# Antibody Fv design against an ArnR1-like winged helix-turn-helix protein

The site on this ArnR1-like winged helix-turn-helix domain-containing protein from Methanobrevibacter posed a problem of mixed chemistry. Acidic, basic and hydrophobic side chains lay close together, mostly on loops, so a binder had to accommodate all three within one small footprint. All structures and binding outcomes here were computed predictions, and none was measured.

Target sequence: MDEKEMYEILGYIKISPYRTETLKAINNELKMPSEIAKEINISTSQVSAALSDLKKKNLVICVNEEVRKGRLYKCTDLGKEILKKI

Starting Fv: VH: EVQLQQSGTVLARPGASVKMSCEASGYTFTYLWMHWLKKRPGQGLEWIGTIFPHIGHASYNQRFKGKAKLTAVTSTSTAYMELSSLTNEDSAVYYCTRFDHDPRRDDIDFYWGQGTTLTVSS VL: DIQMTQTTSSLSASLGDRVTISCRASQDIEKYLTWYQQKPDGTVKLLIYYGSKLQSGVPSRFSGSGSGTDYSLTISNLEQEDVANYFCQQDFDDTETFGGGTKLEIK

Here is the predicted structure of the unmutated complex.
Amino acid sequence: MDEKEMYEILGYIKISPYRTETLKAINNELKMPSEIAKEINISTSQVSAALSDLKKKNLVICVNEEVRKGRLYKCTDLGKEILKKI
Amino acid sequence: EVQLQQSGTVLARPGASVKMSCEASGYTFTYLWMHWLKKRPGQGLEWIGTIFPHIGHASYNQRFKGKAKLTAVTSTSTAYMELSSLTNEDSAVYYCTRFDHDPRRDDIDFYWGQGTTLTVSS
Amino acid sequence: DIQMTQTTSSLSASLGDRVTISCRASQDIEKYLTWYQQKPDGTVKLLIYYGSKLQSGVPSRFSGSGSGTDYSLTISNLEQEDVANYFCQQDFDDTETFGGGTKLEIK
């Protein structure tokens, strides 16, 4: 990854505590929005919004898109690289 | 036709552990969440937790963390719940349920096991 | 957790009556509300999903209404087979919480 692109992604994440804490809460695990919300003490809707933002940047993926609720997320390889720097 | 068949009545002593089962037939077991519920007389249903059998991921109501353990065996289409450190408060009927809820669909896939009665007595 | 409240625990009515059973959520659940019927033999049927959508095979005398935090199940033209416990369940988040139920009896 281009150093400029990495810097831009880091800025995008760090400007939002919800994005930062959501990514940290997933870490190397599989978690659904309610589990993350409980861990970082914010609403599930705030977590879902953060997950959407992270997914758009290819930092997380959903492994069971077929369900409406109970979607499980994990970090991509890029997301794990970002975790190392935050 | 889809059925959820639960294991039979369990009599147990305080402090013991029990493992009960929920066998699914006639549908794809692995791609829907399987939920477990507790029903005591005179009380409403309590959600214990859920498991996604394909992945093996279980998630629990905080009140049941450390009390319940959910597992699944996809080759036999069977979900299991183990309850540990039993007390009188664990005496209840336990249900497994499965549903897929999407409001854009005409109908909901919905299945409810017949229940397993657990009695904990000294 | 989203709490679901059914303040009426039992209800007695006559054949042919119309009854309404209420359910309140502790927060807006955006119509993700399901109604169930549990017969005395323990069998459970899904009646209504997404607040007002009738499940296939359920008689049209059952109807659901409401939005936000307040939801209702209405049973018109009561029949003897309607003797059951009726409970609501929120399907909004990835947990499941249920109302305490309302037992319907025919006098």

Residues are numbered sequentially along each chain, and those without a heavy-chain or light-chain label belong to the target. At the start, heavy-chain W33 lay against M32, G70 and L72, CDR-H2 reached E35, N64, V67 and L72, and the light chain met M32, S34, R68 and K69. Each trial modified the incumbent, the best design so far, and was compared with it.

Trial 1. What heavy-chain H54K produced was tighter predicted binding. The CDR-H2 histidine had made no steady contact, whereas the lysine grazed E66; elsewhere, heavy-chain H101 lost a backbone hydrogen bond to R68. A positive charge near the glutamate may have helped, although no salt bridge appeared. The substitution was kept.

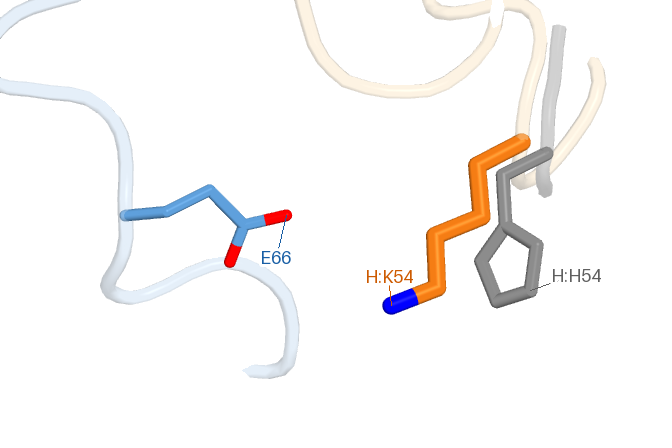
Heavy-chain H54K beside E66, with the old side chain gray, the new one orange and the target residue blue. Throughout, dashed lines are the polar contacts of just the one model drawn; the text counts only contacts that most of the models share.

Trial 2. The thing to know about heavy-chain I55D is that it weakened the modelled interaction. In the incumbent, this CDR-H2 isoleucine rested on V63; the aspartate met L30 instead. Hydrogen bonds disappeared between heavy-chain S59 and E35, and between light-chain D94 and the backbones of S34 and G70. A carboxylate probably suited this hydrophobic patch poorly, and the incumbent stood.

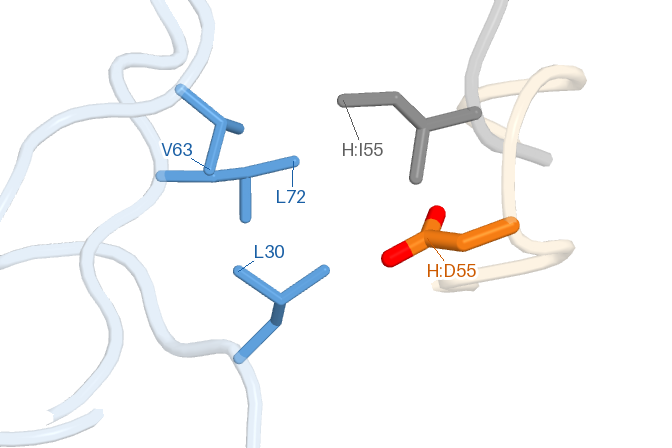
Heavy-chain I55D with L30, V63 and L72.

Trial 3. The heavy-chain T50I+D100E variant, modelled with the target, was seemingly a weaker binder. In CDR-H2, isoleucine pressed against M32, which threonine had only brushed, while neither acid at the CDR-H3 position made steady contact. These contacts did not explain the decline, and both substitutions were dropped.

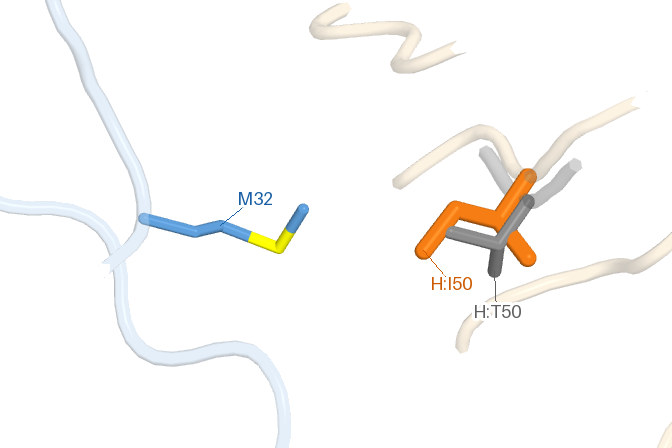
Heavy-chain T50I beside M32.

Trial 4. Heavy-chain H57F + light-chain D94Y produced weaker predicted binding. The CDR-H2 phenylalanine retained contact with L72 and added L30, but lost the histidine's hydrogen bond to E35. The CDR-L3 tyrosine still met M32 but gave up the aspartate's bonds to S34 and G70. Heavy-chain S59 also released E35, while heavy-chain K54 bonded to the V63 backbone. The lost polar contacts probably outweighed the gains, and the pair was discarded.

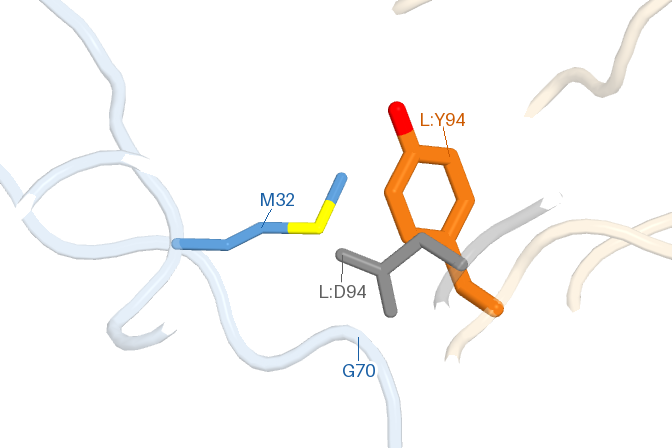
Light-chain D94Y with M32 and G70, the old binder overlaid on the new pose.

Trial 5. The main point about heavy-chain H57K+A58T+R104Y is that it greatly weakened the predicted interaction. Beforehand, the CDR-H2 histidine had bonded to E35 and rested on L72, the adjacent alanine had skimmed E35, and the CDR-H3 arginine had lacked a steady partner. The variant could not be placed reliably on the target, so its contacts offered no explanation. The incumbent stayed.

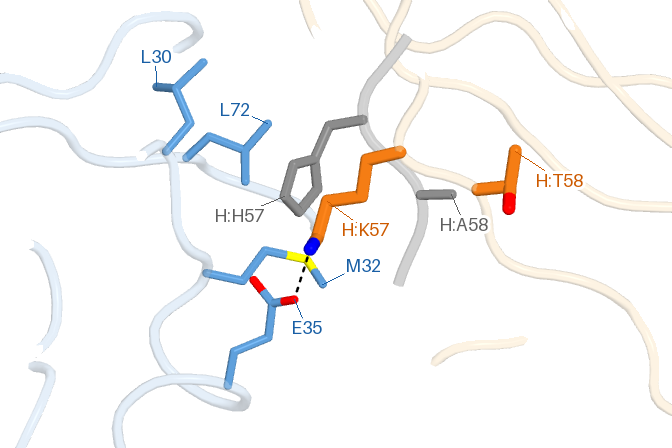
Heavy-chain H57K+A58T with L30, M32, E35 and L72.

Trial 6. The heavy-chain I55Y+F110A variant, modelled in complex, appeared to bind more strongly. The tyrosine covered both L30 and V63, where isoleucine had covered V63, and light-chain E96 gained a salt bridge with K69. The CDR-H3 position had no steady contact as phenylalanine or alanine. Broader hydrophobic coverage was a plausible cause, though the two substitutions were not separated. Both were carried forward.

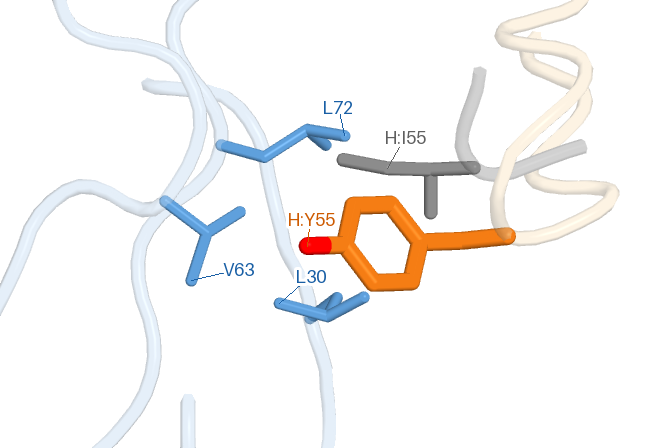
Heavy-chain I55Y with L30, V63 and L72.

Trial 7. What heavy-chain Y31K brought was tighter computed binding. The CDR-H1 tyrosine had lightly touched E66, and the lysine lightly touched both E66 and V67. With so little direct contact, attraction to the nearby glutamate was a reasonable but unproven explanation. The lysine joined the incumbent.

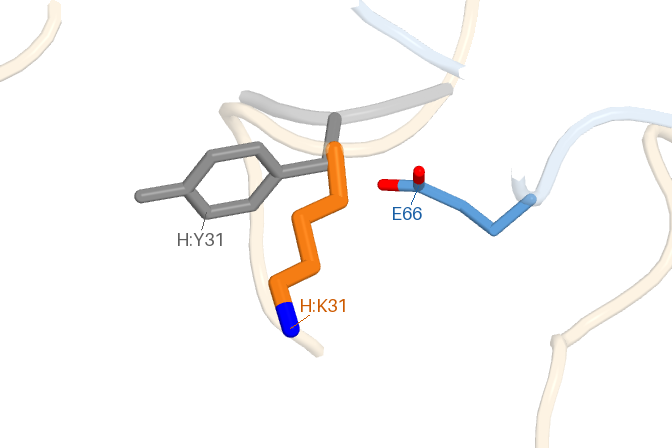
Heavy-chain Y31K beside E66.

Trial 8. The thing to know about heavy-chain W33F+H57L + light-chain Y32D is that it sharply weakened the modelled interaction. The CDR-H1 tryptophan had covered M32, G70 and L72 and bonded to the G70 backbone, the histidine had held E35 and L72, and the CDR-L1 tyrosine had leaned on R68. No dependable arrangement of the complex emerged. Phenylalanine and leucine side chains cannot supply those hydrogen bonds, which may have contributed. All three were dropped.

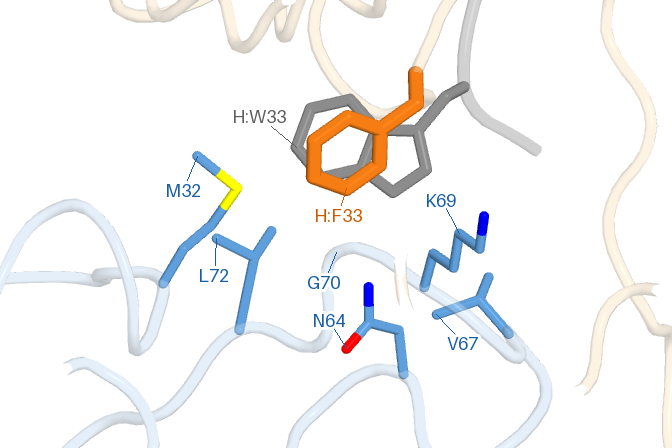
Heavy-chain W33F with M32, N64, V67, K69, G70 and L72.

Trial 9. The heavy-chain I108M variant was seemingly no different as a binder in the model. Neither side chain at this CDR-H3 position engaged the target steadily. Light-chain T95 gained a backbone hydrogen bond to K69 without evident benefit, and the substitution was not kept.

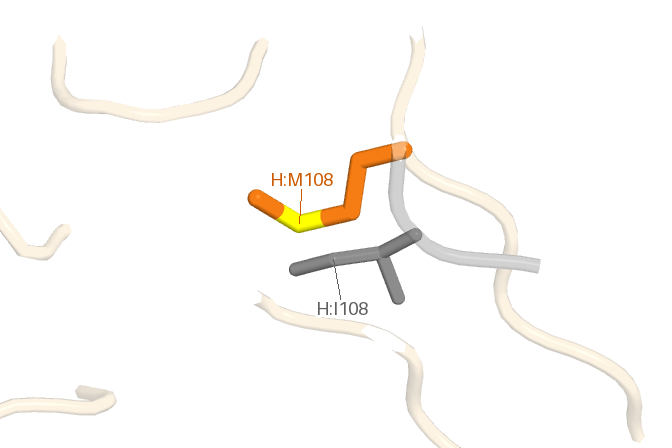
Heavy-chain I108M, with no target residue near enough to draw.

Trial 10. Heavy-chain A58T+P103V + light-chain E96Y produced tighter predicted binding. The CDR-H3 proline had made no steady contact, but valine lay along E66, V67 and R68 and formed a backbone-to-backbone hydrogen bond with E66. Replacing proline frees the backbone and restores an amide hydrogen, which may have allowed this fit. The threonine, like alanine, only skimmed E35, and the CDR-L3 tyrosine replaced a salt bridge to K69 with packing. Light-chain D91 shifted its backbone bond from R68 to K69, and light-chain D94 lost its packing against S34. All three substitutions were kept, with no way to credit one alone.

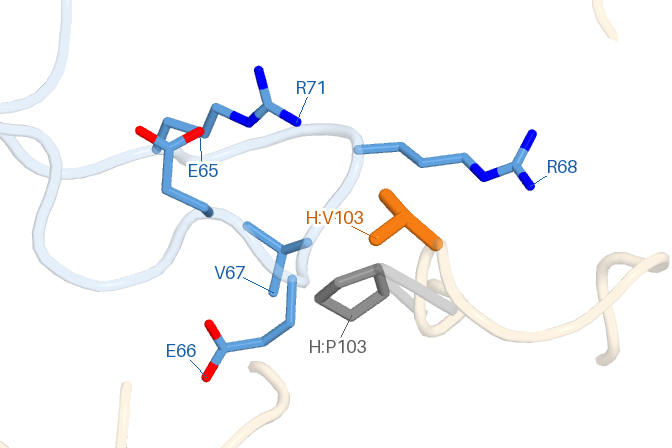
Heavy-chain P103V with E65, E66, V67, R68 and R71, the old binder overlaid on the new pose.

Trial 11. The point about heavy-chain H101D is that it left the predicted interaction about the same. The CDR-H3 histidine had rested on R68 and hydrogen-bonded to it; aspartate met V67 and R68 and bonded to the latter backbone to backbone. Light-chain D94 regained packing against S34, while light-chain Y96 lost it against K69. These exchanges may have cancelled out, and the histidine stayed.

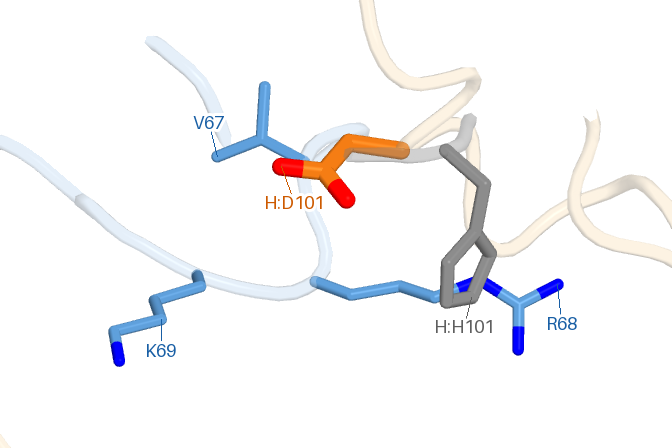
Heavy-chain H101D with V67, R68 and K69.

Trial 12. The light-chain Y96Q variant, modelled with the target, seemed to bind about equally well. Glutamine lost the tyrosine's contact with K69, but heavy-chain H101 reached that lysine, heavy-chain D106 formed a salt bridge with R68, and light-chain D94 settled against S34. The ring therefore looked dispensable, although the incumbent retained it.

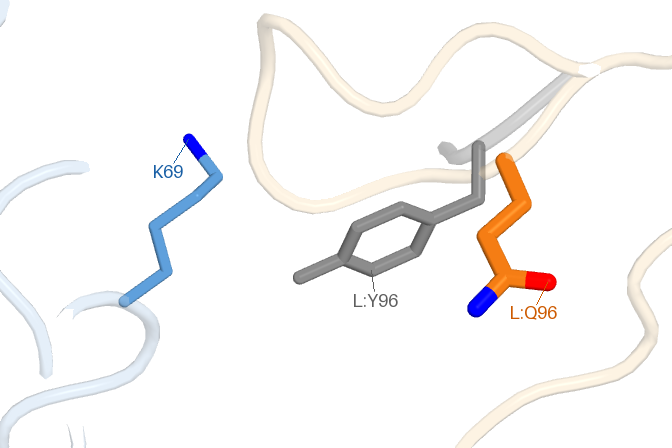
Light-chain Y96Q beside K69.

Trial 13. What light-chain D91F produced was weaker computed binding. This CDR-L3 position kept its backbone hydrogen bond to K69, and the ring added packing there, so the contacts alone did not explain the result. Removing a negative charge near R68 and K69 may have been the cost. The aspartate stayed.

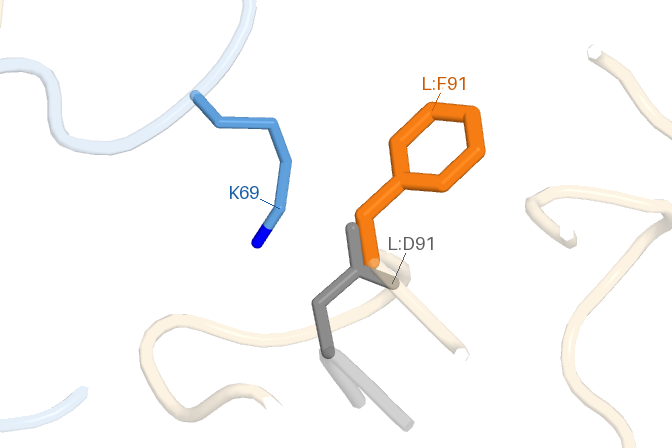
Light-chain D91F beside K69.

Trial 14. The thing to know about heavy-chain K31R+Y55I + light-chain F92D is that it greatly weakened the predicted interaction. Arginine preserved the packing that lysine by then made against E66 and added a salt bridge. Isoleucine held L30 but lost V63, and the CDR-L3 position only grazed K69 before and after. Reduced hydrophobic coverage was one possible cause, but no substitution could be singled out. None was kept.

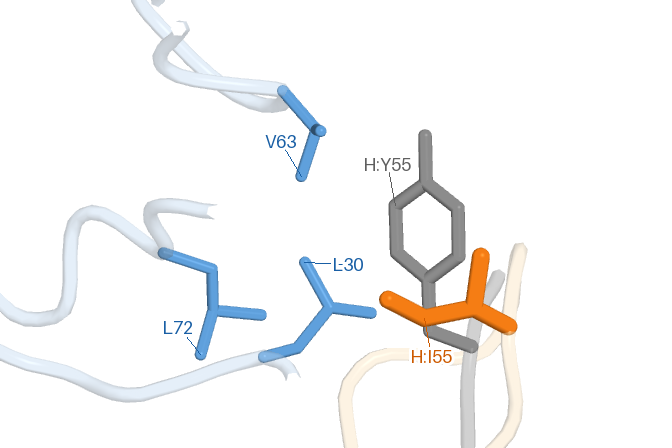
Heavy-chain Y55I with L30, V63 and L72.

Trial 15. The heavy-chain L32K+D100E variant was seemingly a weaker binder when modelled. The CDR-H1 lysine lost the leucine's faint contact with V67. Glutamate brushed only V67, whereas aspartate had also brushed R68 and K69. Heavy-chain D100E had now appeared in two setbacks, but never alone, so its role remained uncertain. The incumbent stood.

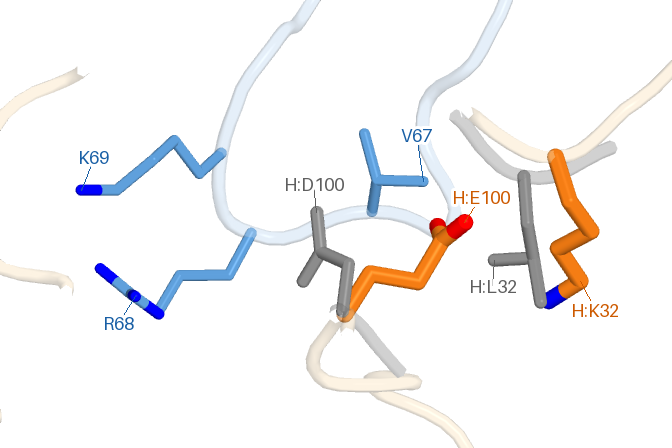
Heavy-chain L32K+D100E with V67, R68 and K69.

Trial 16. Heavy-chain W33Q produced far weaker predicted binding. Glutamine merely skimmed K69 and G70, losing the indole's packing against M32, G70 and L72 and its hydrogen bond to the G70 backbone. Light-chain T95 replaced light-chain D91 in bonding to K69, and added packing by heavy-chain H57 on M32 and light-chain D94 on S34 did not compensate. A broad ring with a hydrogen-bond donor apparently suited the surface around this glycine, and tryptophan was retained.

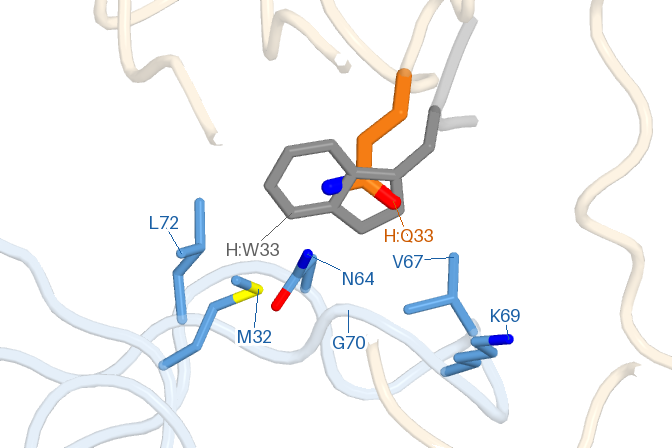
Heavy-chain W33Q with M32, N64, V67, K69, G70 and L72.

Trial 17. The main point about heavy-chain Y55D is that it severely weakened the modelled interaction. Aspartate kept contact with L30 but lost V63. As in trial 2, a short, charged side chain probably covered this nonpolar patch poorly and paid a penalty for shedding water. The tyrosine stayed.

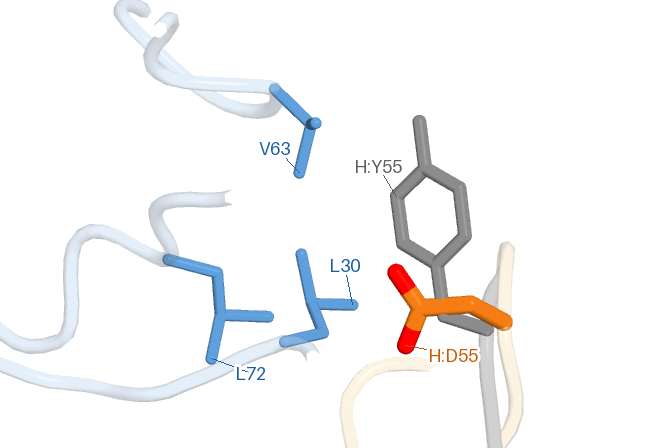
Heavy-chain Y55D with L30, V63 and L72.

Trial 18. The heavy-chain K31F variant, modelled in complex, appeared to bind more weakly. Lysine had lain against E66, whereas phenylalanine only brushed E66 and V67. Together with trial 7, this suggested that a positive charge suited the position better than an aromatic ring. The substitution was dropped.

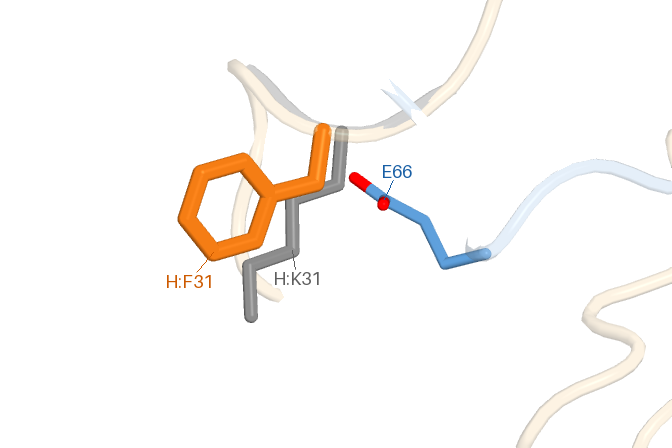
Heavy-chain K31F beside E66.

The best design overall came from trial 10 and carried heavy-chain Y31K+H54K+I55Y+A58T+P103V+F110A + light-chain E96Y. It was predicted to bind far better than the starting Fv, with a confidently modelled interface.

Final Fv: VH: EVQLQQSGTVLARPGASVKMSCEASGYTFTKLWMHWLKKRPGQGLEWIGTIFPKYGHTSYNQRFKGKAKLTAVTSTSTAYMELSSLTNEDSAVYYCTRFDHDVRRDDIDAYWGQGTTLTVSS VL: DIQMTQTTSSLSASLGDRVTISCRASQDIEKYLTWYQQKPDGTVKLLIYYGSKLQSGVPSRFSGSGSGTDYSLTISNLEQEDVANYFCQQDFDDTYTFGGGTKLEIK

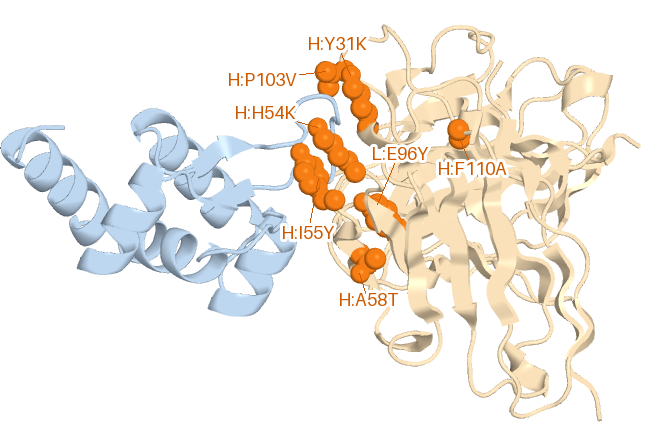
The final complex, with the target pale blue, the binder pale orange and side chains that differ from the start as orange spheres.

The predictions favored a binder with aromatic side chains over the target's hydrophobic patches: heavy-chain W33 across M32, G70 and L72, and heavy-chain Y55 across L30 and V63. Around these, they favored complementary charge, with lysines at heavy-chain positions 31 and 54 near E66 and an aspartate at light-chain position 91 near R68 and K69.

Evidence from combined substitutions was less direct. It supported hydrogen-bonding side chains at heavy-chain H57 for E35 and light-chain D94 for S34, and valine over proline at heavy-chain position 103, alongside E66 to R68. Heavy-chain positions 101 and 108 and light-chain position 96 each tolerated the single replacement tried. The changes to avoid, by these predictions, were shrinking the tryptophan, placing an acid against L30 and V63, and trading the polar partners of E35, S34 or E66, or light-chain D91, for aromatic bulk.